# Reading a helical binder against a bacterial lipoprotein

The target is a DUF6694 family lipoprotein from Alcanivorax, and the binder is a 67-residue minibinder.

Target sequence: MKGCVRLLFMMVALWLAGCAGPRIDGTSEESLLQTIDQVRASLPEDLHSQFNEALMLVAFSQIGQEYVAATSPEELAAAAEQVRSGLDSLSANQILRQARAIRAREQKMKSRESHRETP

Starting binder sequence: MDPGKRLLIRLFRDAARELRRARRRGDREKEARALRNLARIANLLMRIYGMTDEELDELEEEEEEEQ

Folding the sequences together gives this model.
């Protein structure tokens, strides 16, 4: 009777283990760049491509508005601070999850191009 | 040199790497995304930080030879 609870608990444990690992340190530009490398390295190599795309997508979601409106180096520096703050404390898996959410939103905005490429 | 530039250069290098992976695998959807990301980052680097096409090409070539 309790076998379903054990199975559910193990599935939850797997999810939590996926969140473990190094995190982005966005307190400075140097620490940000160093911890991006560390966080990426914590993933299996076959996920590095997905992580690179995810990182770009998450970063652009945070800086697109600010950079579009920016007219001075000071405004660009403020946008960079927003990116650092938004990435701070995120693990690799958290970045992957945020990118999936953003990508799903983008896919809803497009016509269903995927039906053209696949049956 | 402003603080945001180094981050944009990192993202540019990552996008260039993803473009080459997508072309190697024939993944047209990833290729299109990588090209869009490259164009966006290149525009920011050129418009705001004054980088030239030659400098951007140099960054792209460096990622090609990743160690």
């Amino acid at each position: 009777m309790k076998g379903c609870v054990r199975l559910l608990f193990m599935m939850v444990a797997l999810w939590l283990a996926g969140c473990a690992g190094p995190r982005i340190d966005g307190t400075s530009e140097e620490s940000l760049l160093q911890t991006i490398d560390q966080v990426r390295a914590s993933l299996p190599e076959d996920l590095h491509s997905q992580f690179n795309e995810a990182l770009m997508l998450v970063a652009f979601s945070q800086i697109g508005q600010e950079y579009v409106a920016a007219t001075s180096p000071e405004e660009l520096a403020a946008a960079a601070e927003q990116v650092r703050s938004g990435l701070d404390s995120l693990s690799a898996n958290q970045i992957l999850r945020q990118a999936r959410a953003i990508r799903a939103r983008e896919q809803k905005m497009k016509s269903r191009e995927s039906h053209r490429e696949t049956p | 040199m402003d603080p945001g530039k180094r981050l944009l250069i990192r993202l540019f290098r990552d996008a260039a790497r993803e473009l080459r992976r997508a072309r190697r695998r024939g993944d047209r959807e990833k290729e299109a995304r990588a090209l869009r990301n490259l164009a966006r980052i290149a525009n920011l680097l050129m418009r705001i930080y004054g980088m030239t096409d030659e400098e951007l090409d140099e960054l792209e070539e460096e990622e090609e030879e990743e160690q």

Every structure and every binding effect described here is computed, not measured, and may be wrong.

## Polar contacts on helices 1 and 2

What happens with threonine in place of Arg33, on the binder's helix 2?

Prediction: the modelled interface deteriorates sharply, and the working design stays as it is. Arg33 forms a salt bridge with the target's Glu53, although it also lies near a like charge, the target's Arg103. With Thr33, the model no longer settles on a clear placement for the binder. A likely reason is that threonine, being uncharged, cannot replace the salt bridge.

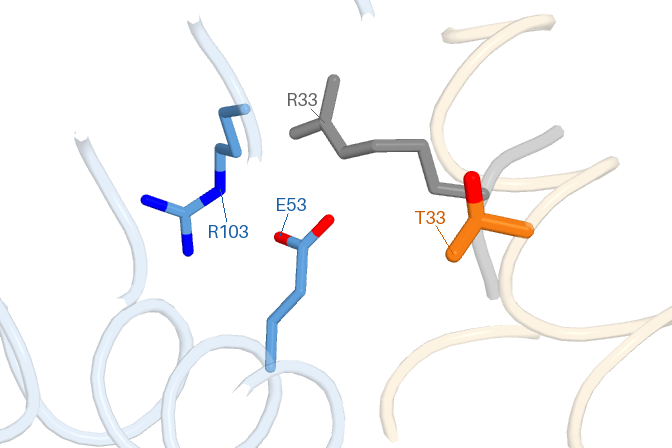
Threonine in place of the binder's Arg33, with the old side chain in gray, the new one in orange, and the target's Glu53 and Arg103 in blue. Only one of the repeated predictions is pictured each time, with dashes for its possible hydrogen bonds; only those that persist from model to model count as bonds in the text.

Next come two mutations together: lysine in place of Glu18, on helix 1, and methionine in place of Arg36, on helix 2. How does the pair fare?

Prediction: the calculation strongly disfavors it, and neither mutation is kept. Glu18 hydrogen-bonds to the target's Ser49 and Asn52 and rests against both, while Arg36 has no steady contact with the target. In the variant, the binder's placement becomes unclear. Lysine reverses the charge at a well-connected position, which may be the problem, but this variant cannot separate the two mutations.

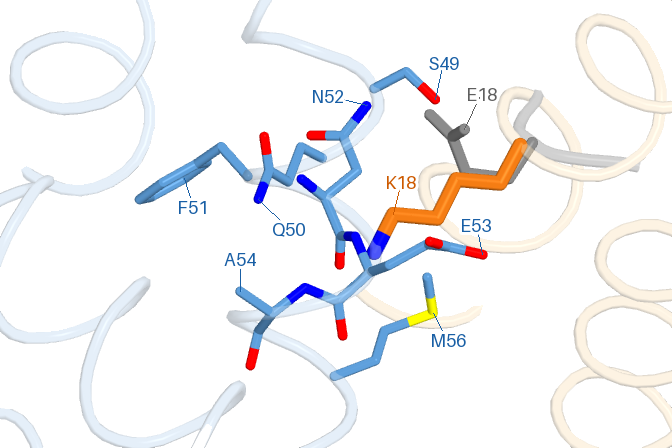
Lysine in place of the binder's Glu18, laid onto the earlier design's pose, with the target's Ser49, Gln50, Phe51, Asn52, Glu53, Ala54 and Met56.

## Along helix 1

Two helix 1 positions now change at once: alanine in place of Arg6 and isoleucine in place of Asp14. Does the trade pay?

Prediction: the modelled interface improves, and both mutations enter the working design. Arg6 lies against the target's Glu29 and Leu33; Ala6 keeps only Glu29. Asp14 gives up a salt bridge with the target's Arg40, and Ile14 instead sits against the target's Asn52 and Met56. Elsewhere, the binder's Leu8 loses its contact with the target's Tyr67, and Arg10 no longer crowds the target's Arg40. Nonpolar contact with Met56 may help, but the credit belongs to the pair.

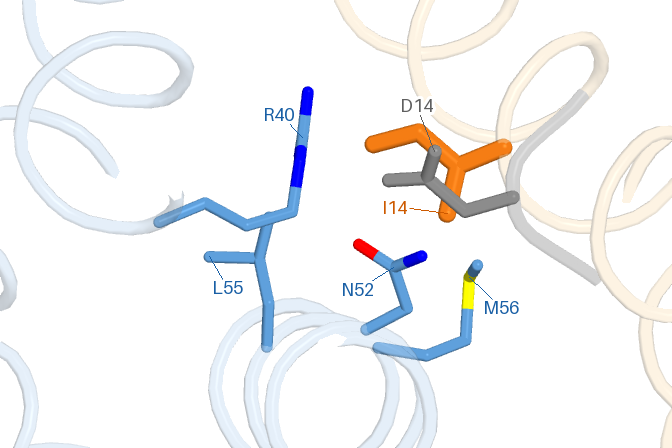
Isoleucine in place of the binder's Asp14, with the target's Arg40, Asn52, Leu55 and Met56.

Aspartate in place of Glu18 keeps the negative charge on a shorter side chain. Is the charge enough?

Prediction: no; the modelled interface deteriorates sharply, and Glu18 stays. The glutamate's hydrogen bonds to the target's Ser49 and Asn52 have no confident counterpart, because the binder's placement is again uncertain. This variant changes nothing else, so it isolates the position. The shorter side chain probably fails to reach as glutamate does.

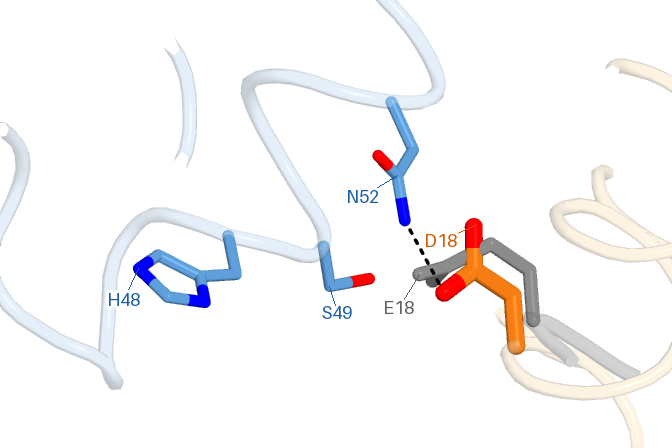
Aspartate in place of the binder's Glu18, with the target's His48, Ser49 and Asn52.

Lysine in place of Arg10 also preserves charge, this time positive. What does the swap do?

Prediction: the calculation favors it, and Lys10 joins the working design. Arg10 rests against the target's Leu33, hydrogen-bonds to that residue's backbone and forms a salt bridge with the target's Asp37. Lys10 keeps the Leu33 packing and the salt bridge but loses the hydrogen bond. The retained positive charge explains why Asp37 is still paired; the contacts do not explain why the result is better.

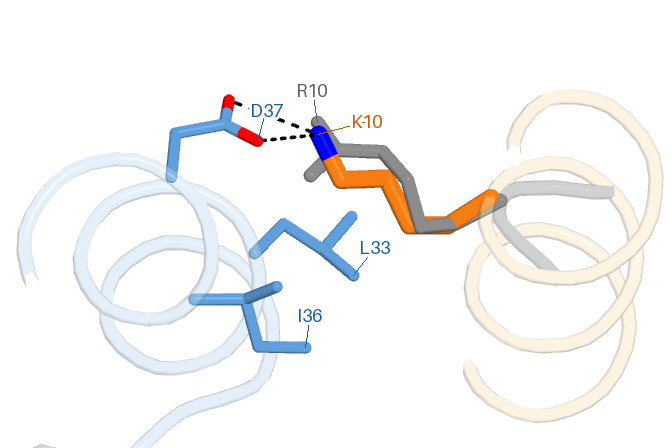
Lysine in place of the binder's Arg10, with the target's Leu33, Ile36 and Asp37.

What if valine in place of Leu7 is combined with alanine in place of Glu18, both on helix 1?

Prediction: the modelled interface collapses to a far worse result, and both mutations are dropped. In the working design, Leu7 nestles against the target's Ala80 and Val83, and Glu18 holds its hydrogen bonds to Ser49 and Asn52. Neither replacement has a reliable position to inspect. Alanine cannot make glutamate's side-chain hydrogen bonds, which may be damaging enough; the effect of Val7 remains unknown.

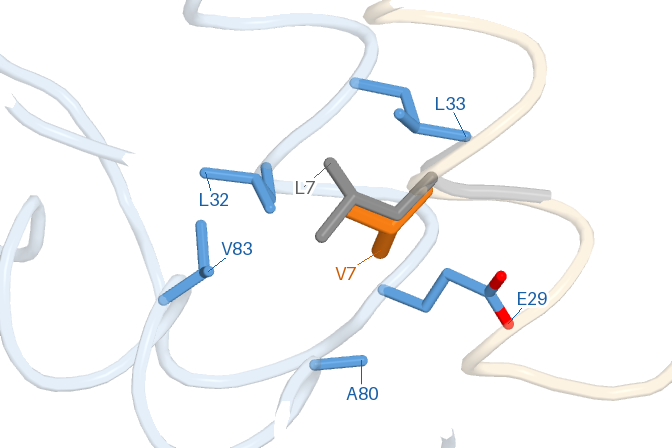
Valine in place of the binder's Leu7, with the target's Glu29, Leu32, Leu33, Ala80 and Val83.

## The loop leading into helix 1

Asp2 lies in the loop before the first helix. What follows from proline in place of Asp2?

Prediction: the modelled interface improves, and Pro2 is carried forward. Asp2 only grazes the target's Pro73 and Ala77, and Pro2 makes an equally slight contact with the target's Glu29. The larger changes are nearby: the backbone of the binder's Gly4 now hydrogen-bonds to Glu29, Leu7 gains contact with the target's Leu32, and Leu8 meets the target's Leu76. Removing a negative charge may make it easier for this end of the binder to sit beside Glu29.

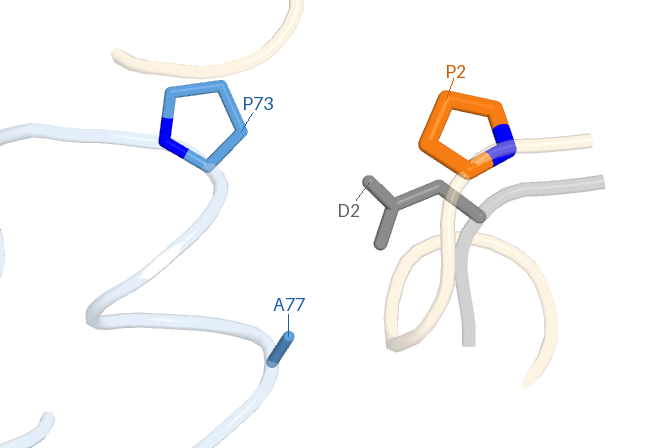
Proline in place of the binder's Asp2, with the target's Pro73 and Ala77.

## Helix 2 and the region beyond it

Histidine in place of Lys30, on helix 2, arrives with isoleucine in place of Glu60, on helix 3. What does this pair do?

Prediction: it is favored by the calculation, and both mutations are kept. Lys30 lies against the target's Glu53, whereas His30 merely brushes Ser49 and Glu53. Residue 60 has no steady target contact before or after. The contacts therefore do not account for the gain, and the credit stays shared.

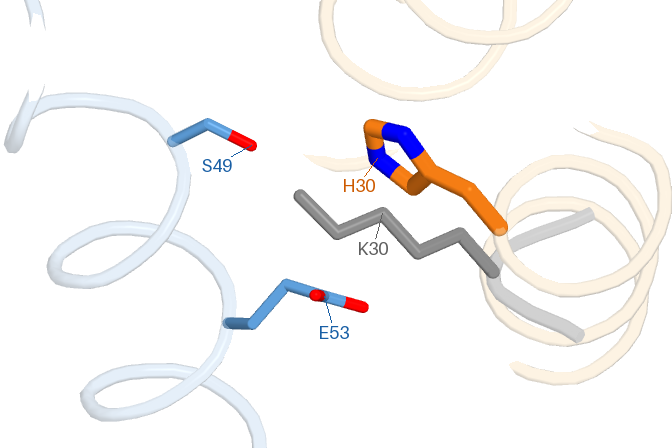
Histidine in place of the binder's Lys30, with the target's Ser49 and Glu53.

Would lysine in place of the binder's Arg40, on helix 2, matter?

Prediction: the modelled interface stays about level, and the working design keeps Arg40. The arginine rests against the target's Phe60; Lys40 has no steady contact there. Losing that contact carries no clear predicted cost, so it is probably not critical.

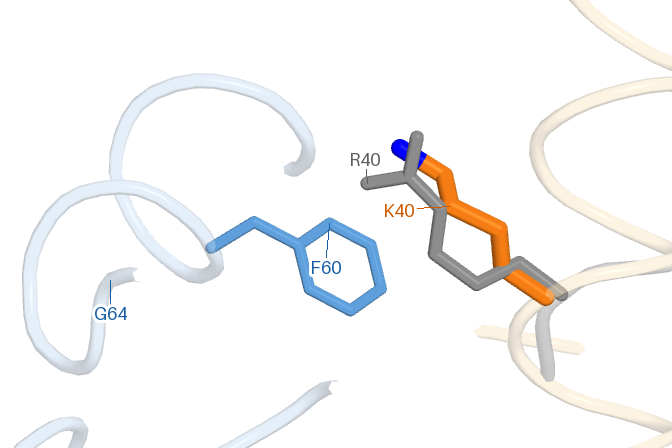
Lysine in place of the binder's Arg40, with the target's Phe60 and Gly64.

Glycine in place of Arg40 goes further, removing the side chain altogether. Does that change the answer?

Prediction: again there is little difference, and Arg40 remains. Contact with the target's Phe60 disappears, just as it does with lysine. Together, the two variants suggest that neither the charge nor the bulk of Arg40 contributes much here.

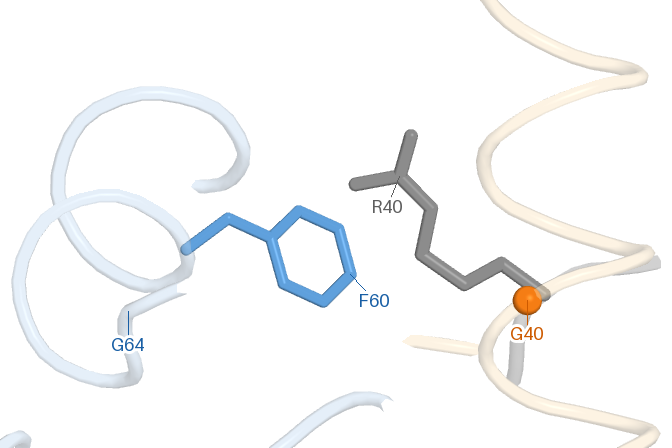
Glycine in place of the binder's Arg40, with the target's Phe60 and Gly64.

Valine in place of Ile48 trims a nonpolar side chain near the end of helix 2. Is the loss felt?

Prediction: the calculation sees no real change, and Ile48 stays. Both side chains lie against the target's Thr71, Ser72, Pro73 and Leu76, although the binder's Leu8 loses its contact with Leu76. Valine is also nonpolar and only slightly smaller, which fits the level result.

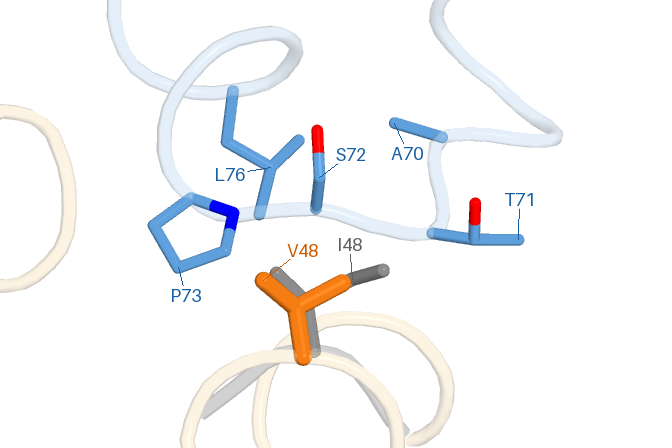
Valine in place of the binder's Ile48, with the target's Ala70, Thr71, Ser72, Pro73 and Leu76.

Phenylalanine in place of Tyr49 removes a hydroxyl group but keeps the aromatic ring. Is the hydroxyl needed?

Prediction: apparently not; the modelled interface is nearly unchanged, and the working design retains Tyr49. Tyrosine touches the target's Pro73 and Leu76, while Phe49 keeps only Leu76. The remaining ring may supply most of what matters.

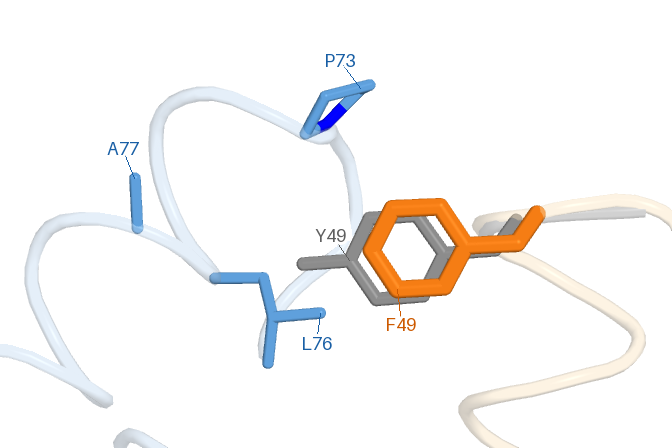
Phenylalanine in place of the binder's Tyr49, with the target's Pro73, Leu76 and Ala77.

## Across both helices

What if tyrosine takes the place of both Glu18, on helix 1, and Arg33, on helix 2?

Prediction: the modelled interface deteriorates sharply, and both mutations are rejected. Glu18's hydrogen bonds to the target's Ser49 and Asn52 and Arg33's salt bridge with Glu53 are all at stake, and no clear placement replaces them. Tyrosine carries neither charge, a plausible reason for the failure, though the pair cannot assign blame.

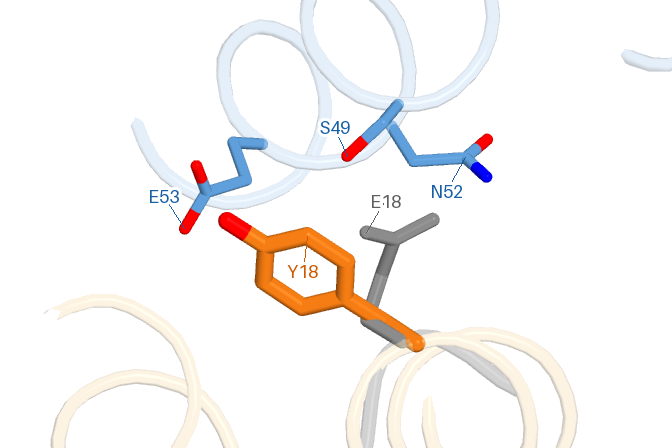
Tyrosine in place of the binder's Glu18, laid onto the earlier design's pose, with the target's Ser49, Asn52 and Glu53.

How about threonine in place of Ile48, bringing a polar group to a nonpolar position?

Prediction: the result is about the same, and Ile48 is retained. Thr48 keeps contact with the target's Pro73 and Leu76 but loses Thr71 and Ser72. This spot seems to tolerate modest changes in size and polarity.

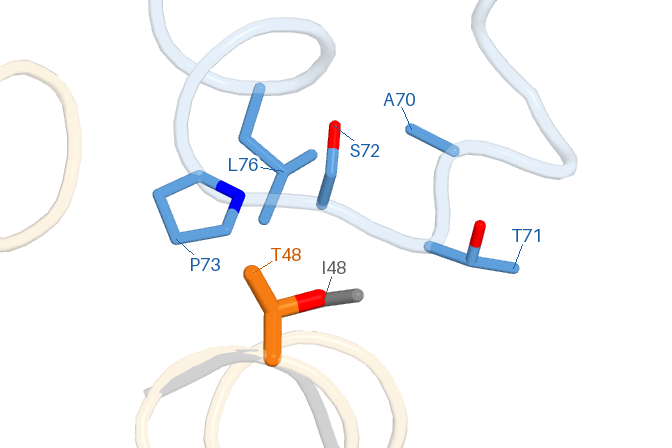
Threonine in place of the binder's Ile48, with the target's Ala70, Thr71, Ser72, Pro73 and Leu76.

Now isoleucine replaces Arg21, on helix 1, while threonine replaces Asn37, on helix 2. Where does that lead?

Prediction: the modelled interface neither clearly gains nor loses, and neither mutation is adopted. Contact with the target's Ser49 weakens at residue 21, as does contact with Met56 and Phe60 at residue 37. The binder's Ala15 picks up Met56 as Leu11 loses it, and Glu18 comes near the like-charged Glu53. These gains and losses may offset one another.

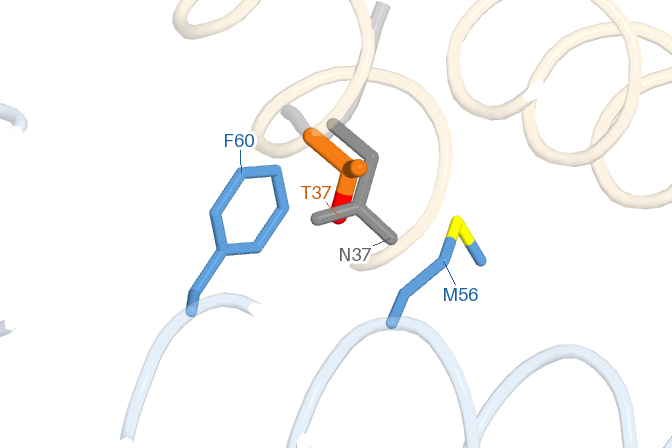
Threonine in place of the binder's Asn37, with the target's Met56 and Phe60.

Lysine in place of His30 restores the original residue while leaving Ile60 alone. What does this reveal?

Prediction: there is no clear change, and His30 stays. Lys30 regains a hydrogen bond to the target's Ser49 and fuller contact with Glu53, yet the calculation gives no evident reward. Histidine alone therefore does not clearly explain the earlier gain, and Ile60 has not been tested by itself.

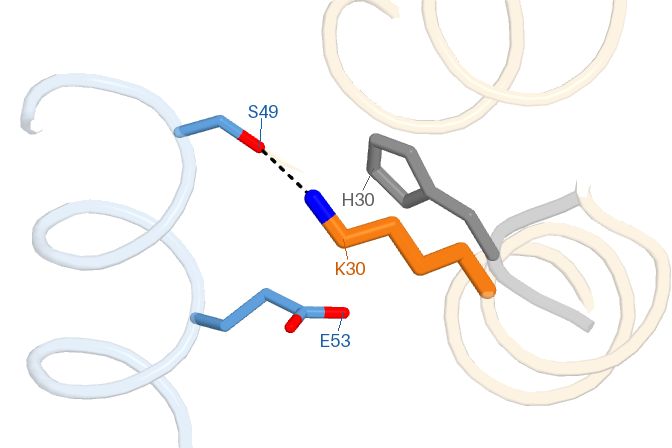
Lysine in place of the binder's His30, with the target's Ser49 and Glu53.

Finally, what does valine in place of Leu44, on helix 2, do?

Prediction: the modelled interface holds steady, and Leu44 remains. Leucine sits against the target's Tyr67, while the smaller valine meets Leu76 instead. One nonpolar contact replaces another, which may be why little changes.

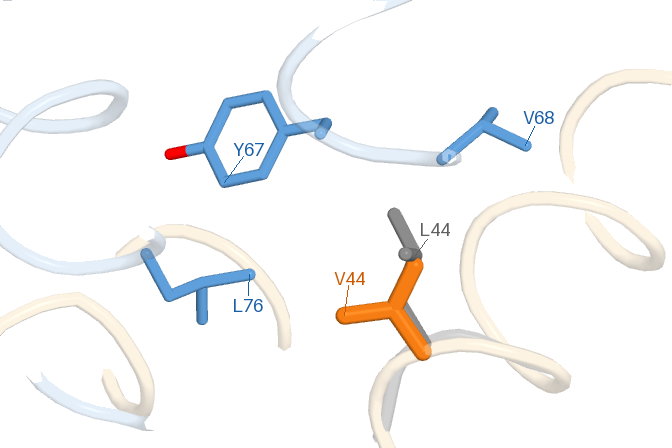
Valine in place of the binder's Leu44, with the target's Tyr67, Val68 and Leu76.

## The resulting design

The best design by prediction carries Pro2, Ala6, Lys10, Ile14, His30 and Ile60, and its modelled interface is far better than the starting one.

Final binder sequence: MPPGKALLIKLFRIAARELRRARRRGDREHEARALRNLARIANLLMRIYGMTDEELDELIEEEEEEQ

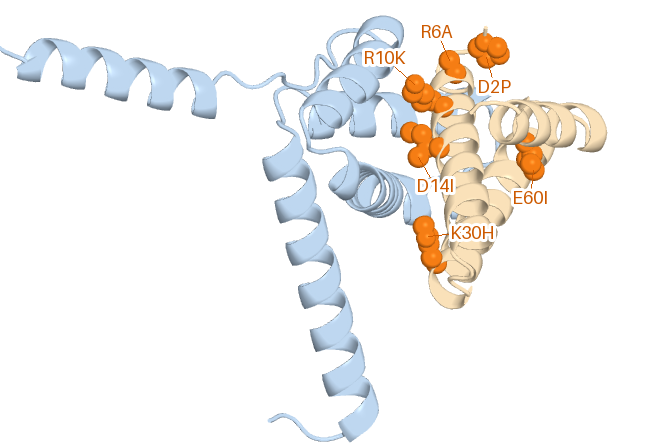
The whole final complex, with the target in pale blue, the binder in pale orange, and side chains that differ from the start as orange spheres.

## What this target wants from a binder

The predictions most clearly favor glutamate at binder position 18, facing the target's Ser49 and Asn52. Aspartate alone fails there, and lysine, alanine and tyrosine fail in combinations. Position 33 favors arginine, opposite the target's Glu53: threonine alone fails, and tyrosine fails alongside a change at 18. Avoid disturbing either position.

At position 10, a positive side chain suits the target's Asp37, with lysine predicted better than arginine. Nonpolar residues line much of the remaining contact surface: Leu7, Leu8, Leu11 and Ile14 on helix 1, and Ile41, Leu44, Ile48 and Tyr49 on helix 2. Ile14 is favored only together with Ala6, and Leu7 is never tested alone. Positions 44, 48 and 49 tolerate the close substitutions tried, while position 40 tolerates even glycine.

Proline at position 2 is favored, perhaps because it brings no negative charge near the target's Glu29. The benefit of His30 with Ile60 remains unexplained. The broader lesson is that counting contacts is not enough: some can vanish at little predicted cost, while a few polar ones appear hard to replace.